User: The target is a hydroxyacylglutathione hydrolase family protein from Bacillota.

Target sequence: MMEINPVKAFSDNYIWVMEEGAEAVIVDPGEAGDVLAYLDKKALNLTAILLTHKHDDHIGGVRKILEKYPETPIFGPVETTDLATQVVKEGDTFNLFGKEVKVFKTAGHTEEHISFLIEDVLFSGDALFSGGCGRVFTGDYQAQYDALQKFNQL

Starting minibinder: MNFFLLSKLANIIIVGGVPEEELEEFLEENEYEAVREGDAVVYRFPNGSKLIAYPAKKGRYDVIFRR

Predicted complex (target, then binder):
């Protein structure tokens, strides 16, 4: 049974860990230390990293994590192409835990922000709540409106 | 923010950076029981759903909502 657990990263963000059996997938690892310790404590094998967008507090731990897990596939939007081994976009699918993952472009917070749907779980990143910084970064209120319409269509 | 409407998208919705004001507005509109679990607060609603709010950046929460 797939579980989802938060790992507190520093004081700013939570890193979401999907777990099934001894396998783990990490979403938006903004830092490495606490999530690496979590994986070790639970004897979990990292099998993928998912990135919703390019902001440092969502990608900042990737390089350090790869020092321990150098072969880890990294799924992310085009704005993360310098880190992603698998660049994904609206409508793409792939498998985690033998389950289909669907990718949705949910721009607003950043121009190429994506969300991941696996089974009955939606990882929306920061797409729905783009505090002042998000709106400033994109400046595109139409993109935020479109992202909300896509969520309503799911 | 209406988390009940968002839950039509999926049974589990994970949302980052929810402003405190948005969370408070949702809670003011709904009955709930609240329990503190570590740094997080678990809000349980009469229909059986729950919202877990994890404090993140100043004035923001990372949220998991379970229908």
């Amino acid at each position: 049974m797939m579980e989802i657990n938060p790992v507190k990263a520093f004081s700013d963000n939570y890193i979401w860990v999907m777990e099934e059996g001894a396998e783990a997938v990490i979403v938006d690892p903004g830092e490495a230390g606490d999530v690496l310790a979590y994986l070790d404590k639970k004897a979990l094998n990292l099998t993928a990293i998912l990135l919703t967008h390019k902001h440092d507090d969502h990608i900042g731990g990737v390089r350090k994590i790869l020092e321990k897990y150098p072969e880890t596939p990294i799924f992310g939007p085009v704005e993360t192409t310098d880190l992603a081994t698998q660049v994904v976009k609206e409508g793409d699918t792939f498998n985690l835990f033998g389950k289909e993952v669907k990718v949705f472009k949910t721009a607003g917070h950043t121009e190429e922000h994506i969300s991941f749907l696996i089974e009955d779980v939606l990882f929306s990143g920061d797409a729905l709540f783009s505090g002042g910084c998000g709106r400033v970064f994109t400046g595109d209120y139409q993109a935020q409106y479109d992202a909300l319409q896509k969520f309503n269509q799911l | 923010m209406n988390f009940f409407l968002l839950s039509k998208l999926a049974n589990i919705i994970i949302v980052g950076g929810v402003p405190e004001e948005e969370l408070e507005e949702f809670l003011e509109e709904n009955e709930y029981e609240a329990v503190r679990e570590g740094d997080a607060v678990v809000y349980r609603f009469p229909n059986g759903s729950k919202l877990i709010a994890y404090p993140a950046k100043k004035g923001r929460y990372d949220v998991i909502f379970r229908r």

Expert: Every structure here, and the effect of every swap, is inferred from computational predictions rather than measured.

User: What happens with the binder swaps Met1Gln, Asn11His and Ile12Met?

Expert: They are computed to be neutral, so the starting design remains the template, the best so far on which each candidate is built. Gln1 gives up methionine's contact with target Leu128 and Phe129, while binder Phe4 reaches target Val136 and Tyr141 in a shifted pose. Loop positions 11 and 12 keep their backbone hydrogen bonds, which need no particular side chain.

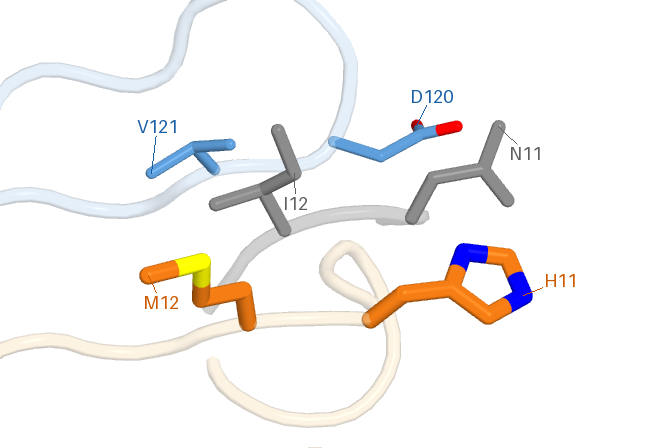
Ile12Met and Asn11His near target Asp120 and Val121, with old side chains gray, new ones orange and target residues blue. These views use one predicted model apiece and draw its polar contacts as dashes; the text goes by what most predictions agree on, which may be fewer bonds.

User: What about Asp39Tyr, Tyr54His and Ala56Glu?

Expert: This candidate is expected to hurt. Loop position 39 loses its salt bridge to target Lys8. On the binder's fourth strand, Tyr54 lies against target Pro6, Tyr14 and Trp16, whereas the smaller histidine reaches only Tyr14. Glu56 also brings negative charge near target Asp57. Any of these could contribute.

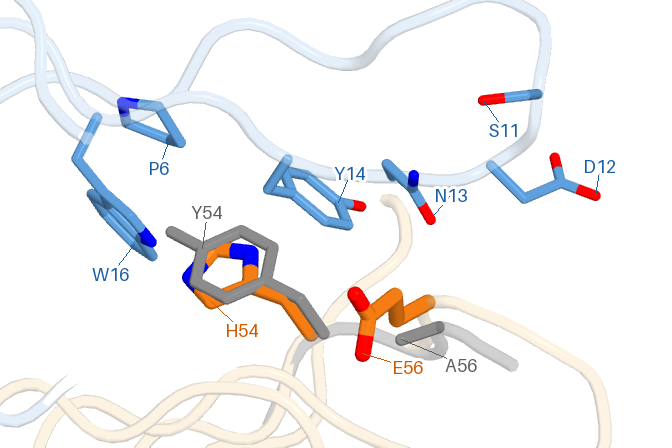
Tyr54His and Ala56Glu beside target Pro6, Asn13, Tyr14 and Trp16.

User: And Tyr54Glu, Ala56Phe and Arg60Lys?

Expert: These strand swaps are computed to be unfavorable. The binder cannot be placed reliably, so its new contacts are unknown. Ala56 and Arg60 only graze the target in the template, making the loss of Tyr54's ring a plausible but unproven cause.

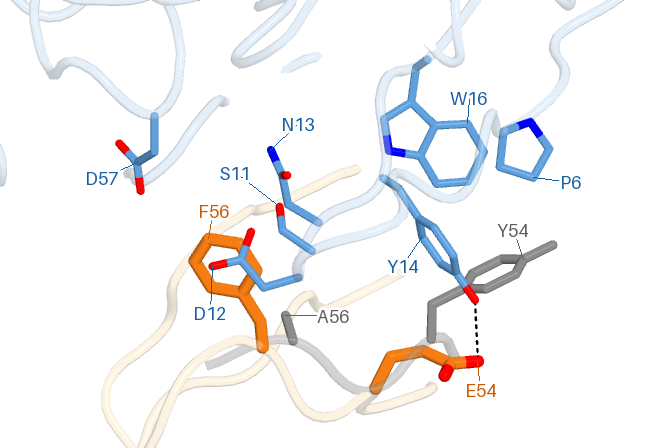
Tyr54Glu and Ala56Phe with target Pro6, Asp12, Tyr14 and Trp16.

User: How do Ala10Val, Glu22Asp and Asp62Ser fare?

Expert: Little change is expected, and the template stays. Loop residue 10 moves from target Asp120 and Val121 to Leu122, and Asp22 still meets target Phe129. Ser62 loses a hydrogen bond to target Tyr14's backbone but rests against Tyr14 and Trp16. Gains and losses may cancel.

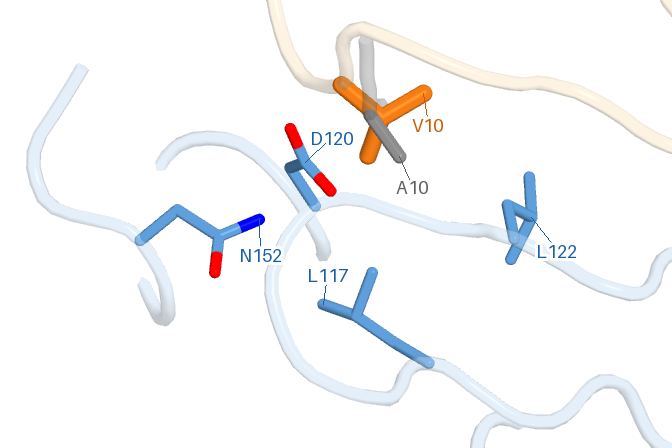
Ala10Val near target Asp120 and Leu122, with the old binder overlaid on the new pose.

User: What does Arg60Thr do alone?

Expert: It makes no appreciable difference to the prediction. Either side chain on the binder's fifth strand merely brushes target Gly131 and Gly132, so there seems little to lose in this pose.

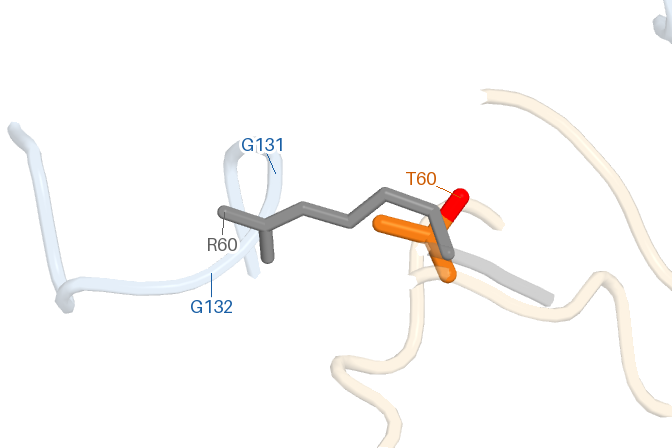
Arg60Thr beside target Gly131 and Gly132.

User: And Arg66Val?

Expert: This too is computed to be neutral, and neither arginine swap is kept. Arg66, further along that strand, skims target Ile4, while valine finds no lasting partner. Binder Leu5 gains contact with target Asn152 without evident benefit.

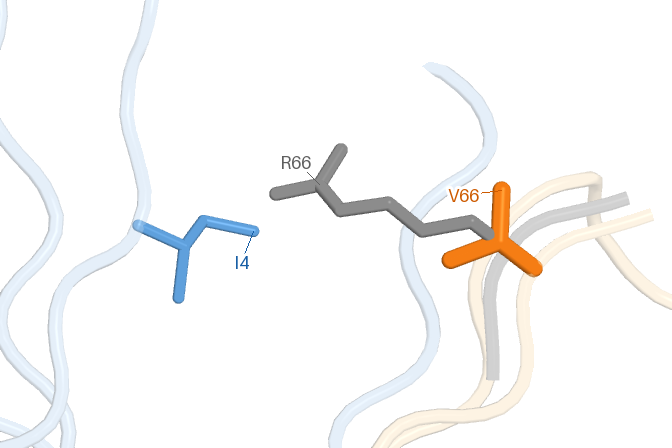
Arg66Val with target Ile4.

User: What comes of Phe3Leu, Gly17Lys and Asp62Gln?

Expert: They are expected to help, and this candidate becomes the template. Where glycine offers no side chain, Lys17 on the first strand forms salt bridges with target Asp57 and Asp126 and a hydrogen bond to His58, a natural match for an acidic site. Gln62 keeps the bond to target Tyr14's backbone and adds one to Trp16, perhaps through its longer reach. Leu3 only grazes target Leu128.

The pose also shifts: binder Ile13 takes over backbone pairing with target Asp120 and Leu122, and binder Val15 occupies Ile14's former place. No single swap can be credited.

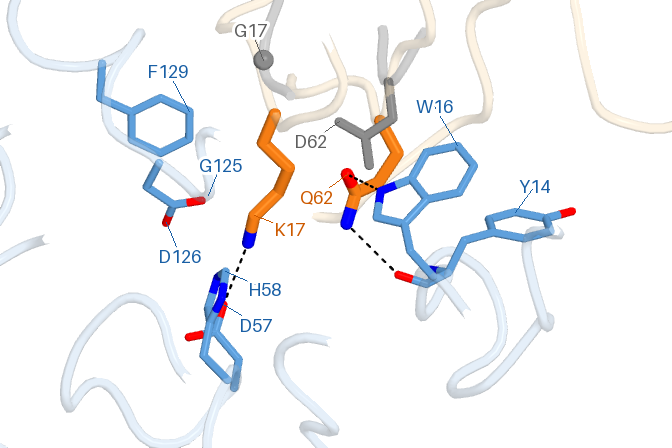
Gly17Lys and Asp62Gln among target Tyr14, Trp16, Asp57, His58 and Asp126.

User: What follows from Pro19Glu?

Expert: The swap is computed to be unfavorable. Both residues touch target Phe129 from the first strand, but elsewhere binder Gln62 loses its bond to target Trp16, and binder Arg60 its salt bridge to target Asp57. Proline's rigidity may help position the surrounding structure.

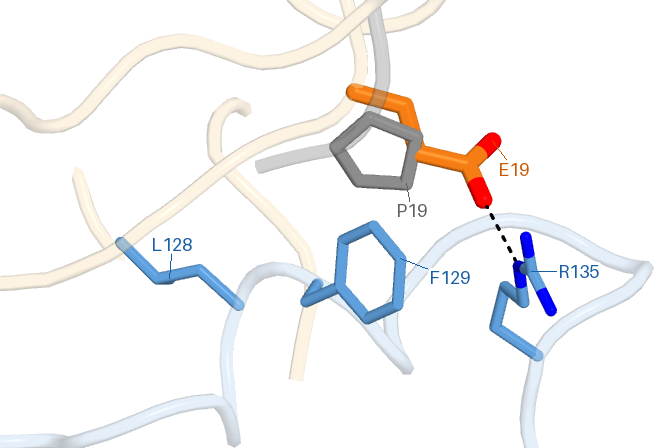
Pro19Glu near target Leu128, Phe129 and Arg135.

User: How about Asn2Ser, Ile13Thr and Glu22Phe?

Expert: Together they are expected to hurt. Thr13 preserves the strand's backbone bonds but no longer rests against target Asp120, and Ser2 loses asparagine's faint contacts. Phe22, in the second helix, exchanges a hydrogen bond to target Gly132 for contact with Cys133. The pose shifts and binder Asp39 loses its bridge to target Lys8, so the cause is hard to localize.

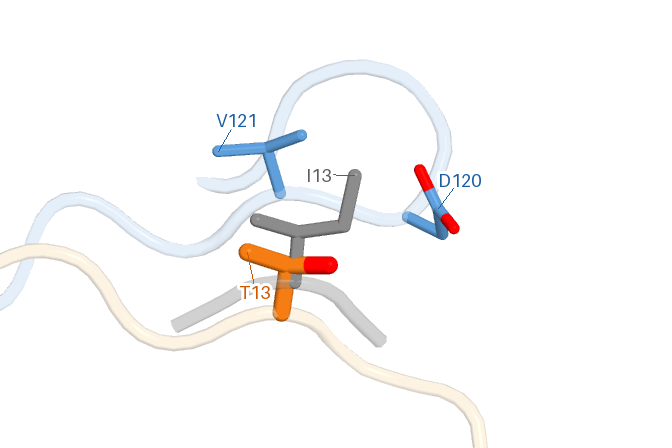
Ile13Thr beside target Asp120 and Val121.

User: What do Ile14Thr, Glu21Pro and Gln62Met give?

Expert: A candidate computed to be strongly unfavorable. Met62 still lies against target Tyr14 and Trp16 but cannot reproduce glutamine's hydrogen bonds. Pro21 loses a slight touch on target Cys133 and might disturb the second helix. Although Thr14 settles against target Leu122 and Leu128, the binder shifts and its Lys17 loses the salt bridge to target Asp126.

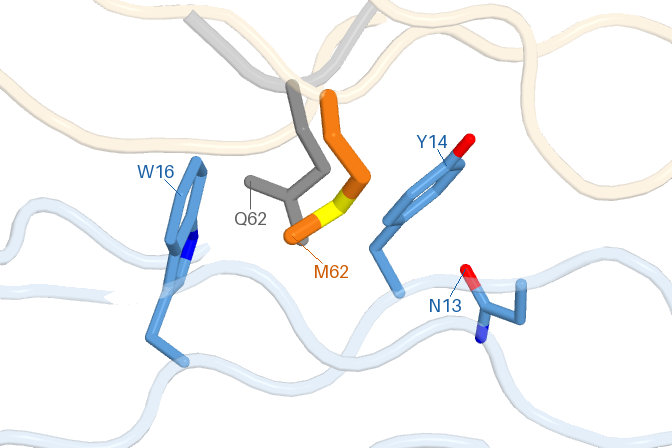
Gln62Met with target Asn13, Tyr14 and Trp16.

User: And Ile13Pro, Val15Lys and Glu22Asp?

Expert: These are expected to hurt badly. No dependable pose emerges, so only the template offers clues. Proline lacks the backbone NH that Ile13 can use in strand pairing, and lysine would put charge where Val15 meets target Trp16 and Phe123. Asp22 also shortens a side chain that bonds to target Gly132.

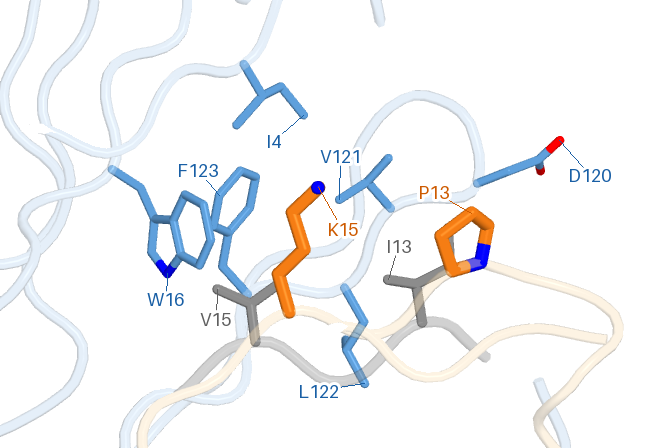
Val15Lys and Ile13Pro with target Trp16, Asp120, Leu122 and Phe123.

User: What about Glu22Val by itself?

Expert: It is computed to be favorable and joins the template. Glutamate's hydrogen bond to target Gly132 gives way to valine's contact with Phe129 and Ser130, suggesting that a compact nonpolar group suits this spot. The binder's N-terminus also gains hydrogen bonds, from Met1 to target Phe129 and from Asn2 to target Ser130 and Gly132, so some benefit may be indirect.

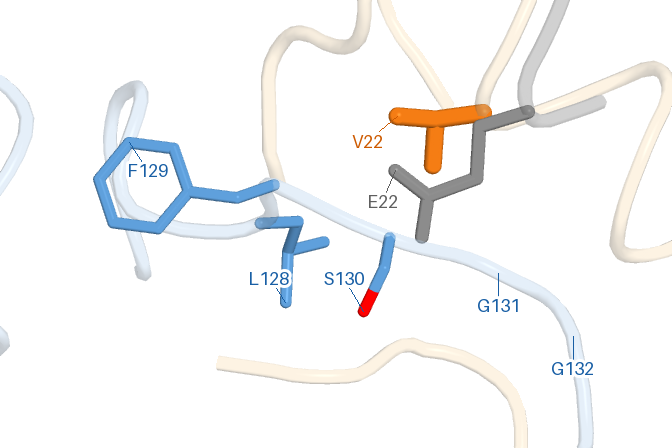
Glu22Val beside target Phe129, Ser130 and Gly132.

User: How do Lys17Ser, Glu25Arg and Pro55Ser compare?

Expert: They are expected to hurt considerably. Ser17 retains the backbone bond to target Gly125 but loses lysine's links to Asp57, His58 and Asp126. In the second helix, Arg25 reverses the charge that pairs with target Arg135 and makes no stable contact. Ser55 only skims target Tyr14, where proline sits snugly. The pose shifts, and these losses cannot be weighed separately.

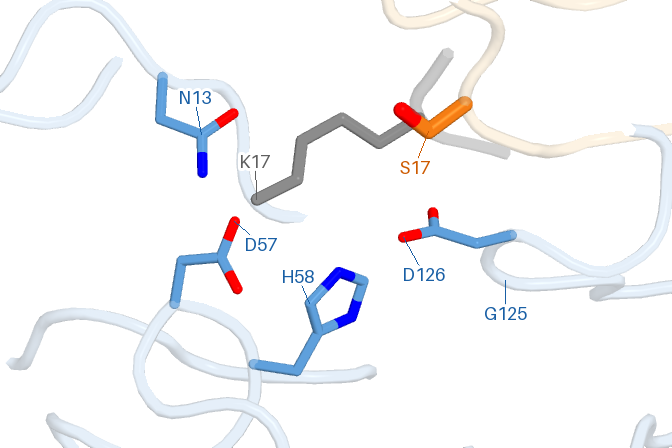
Lys17Ser among target Asp57, His58, Gly125 and Asp126.

User: What happens with Ala10Gly, Ile12Leu and Val63Ile?

Expert: This combination is expected to help, and all three enter the template. The contacts do not explain why. As before, position 10 brushes target Asn152, position 12 rests on Leu122 and position 63 skims Trp16. Elsewhere, binder Pro55 gains contact with target Asp12 while binder Lys57 leaves target Ser11.

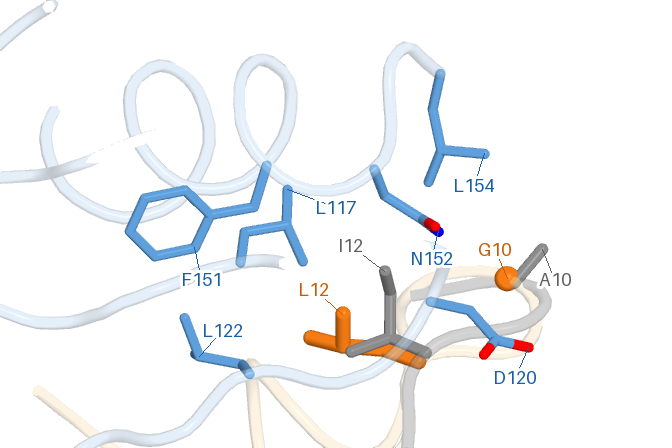
Ile12Leu and Ala10Gly near target Leu122, Phe151 and Asn152.

User: And Met1Phe, Val15Met and Lys17Tyr?

Expert: The computed effect is very unfavorable. Tyr17 lies against target His58 and Asp126 but has no positive charge for salt bridges. Phe1 loses methionine's backbone bonds to target Ala127, Phe129 and Ser130 as the pose shifts. Met15 additionally reaches target Ile4 and Val121, but the extra nonpolar contact apparently cannot compensate.

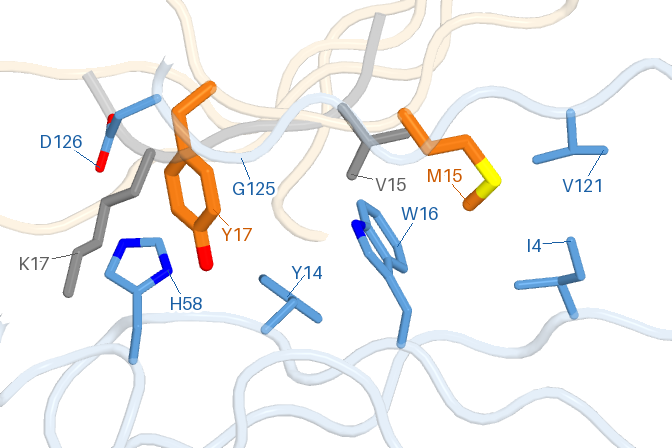
Val15Met and Lys17Tyr with target Ile4, Trp16, His58 and Asp126.

User: What does Val22Ala do?

Expert: It is expected to hurt. Alanine loses valine's contact with target Phe129 and Ser130 and only grazes Cys133. Binder Met1 also loses its backbone bonds to target Phe129 and Ser130. A methyl group seems too small to support this arrangement.

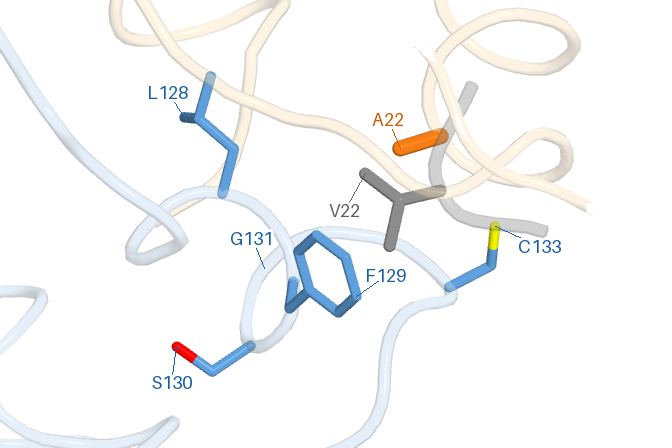
Val22Ala near target Phe129, Ser130 and Cys133.

User: How about Leu12Ile, Glu29Gln and Ala56Asp?

Expert: This candidate is computed to be unfavorable. Ile12, branched closer to the backbone, sits more loosely on target Leu122. Gln29 keeps the second helix's contact with target Gly132, and Asp56 meets target Asn13, possibly bringing unwelcome charge toward neighboring Asp12. Binder Lys17 also loses its bridge to target Asp126. The responsible swap is uncertain.

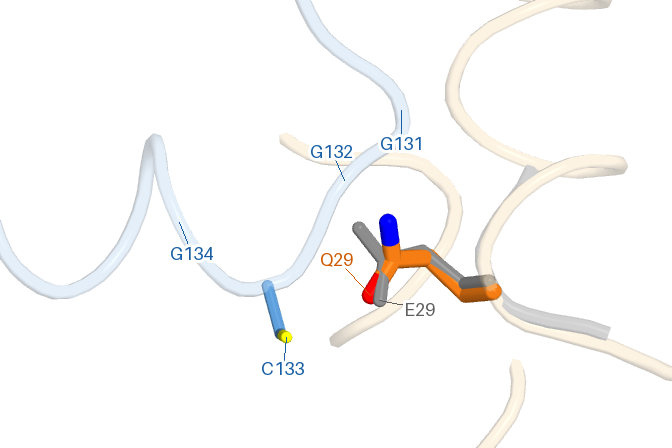
Glu29Gln beside target Gly131, Gly132, Cys133 and Gly134.

User: Which design comes out best overall?

Expert: The template carrying Phe3Leu, Ala10Gly, Ile12Leu, Gly17Lys, Glu22Val, Asp62Gln and Val63Ile. It is computed to be far more favorable than the start, with a confidently predicted interface.

Its sequence: MNLFLLSKLGNLIIVGKVPEEVLEEFLEENEYEAVREGDAVVYRFPNGSKLIAYPAKKGRYQIIFRR

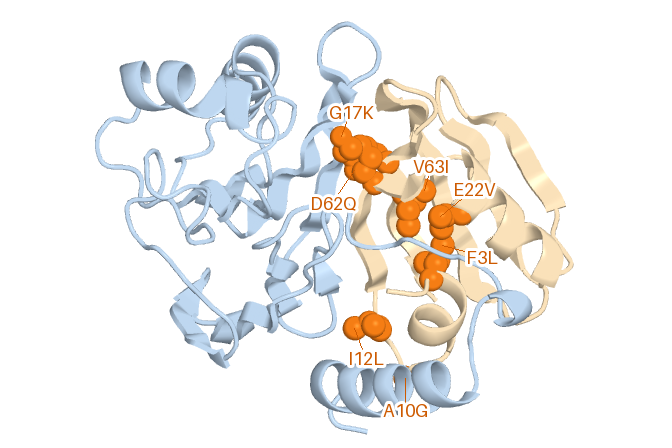
The whole final complex, with the target pale blue, the binder pale orange and side chains that differ from the start as orange spheres.

User: What does this target want from a binder?

Expert: The predictions favor a strand whose positions 13, 15 and 17 pair with the target backbone between Asp120 and Gly125. They favor nonpolar Ile13 and Val15 there, and a long, positive Lys17 reaching target Asp57 and Asp126. Around target Tyr14 and Trp16, the preferred binder residues are aromatic Tyr54 and hydrogen-bonding Gln62. Binder Glu25 and Asp39 supply acids for target Arg135 and Lys8, while binder Met1 lies along the target loop from Ala127 to Ser130.

The best-isolated preference is at binder position 22, where valine is favored over both glutamate and alanine. Proline is likewise favored over glutamate at 19.

The other warnings come from combined swaps and are less certain. The predictions disfavor proline at 13, charge at 15, an uncharged residue at 17, arginine at 25, acids at 56, and replacing Met1, Tyr54 or Gln62 with side chains that surrender their contacts.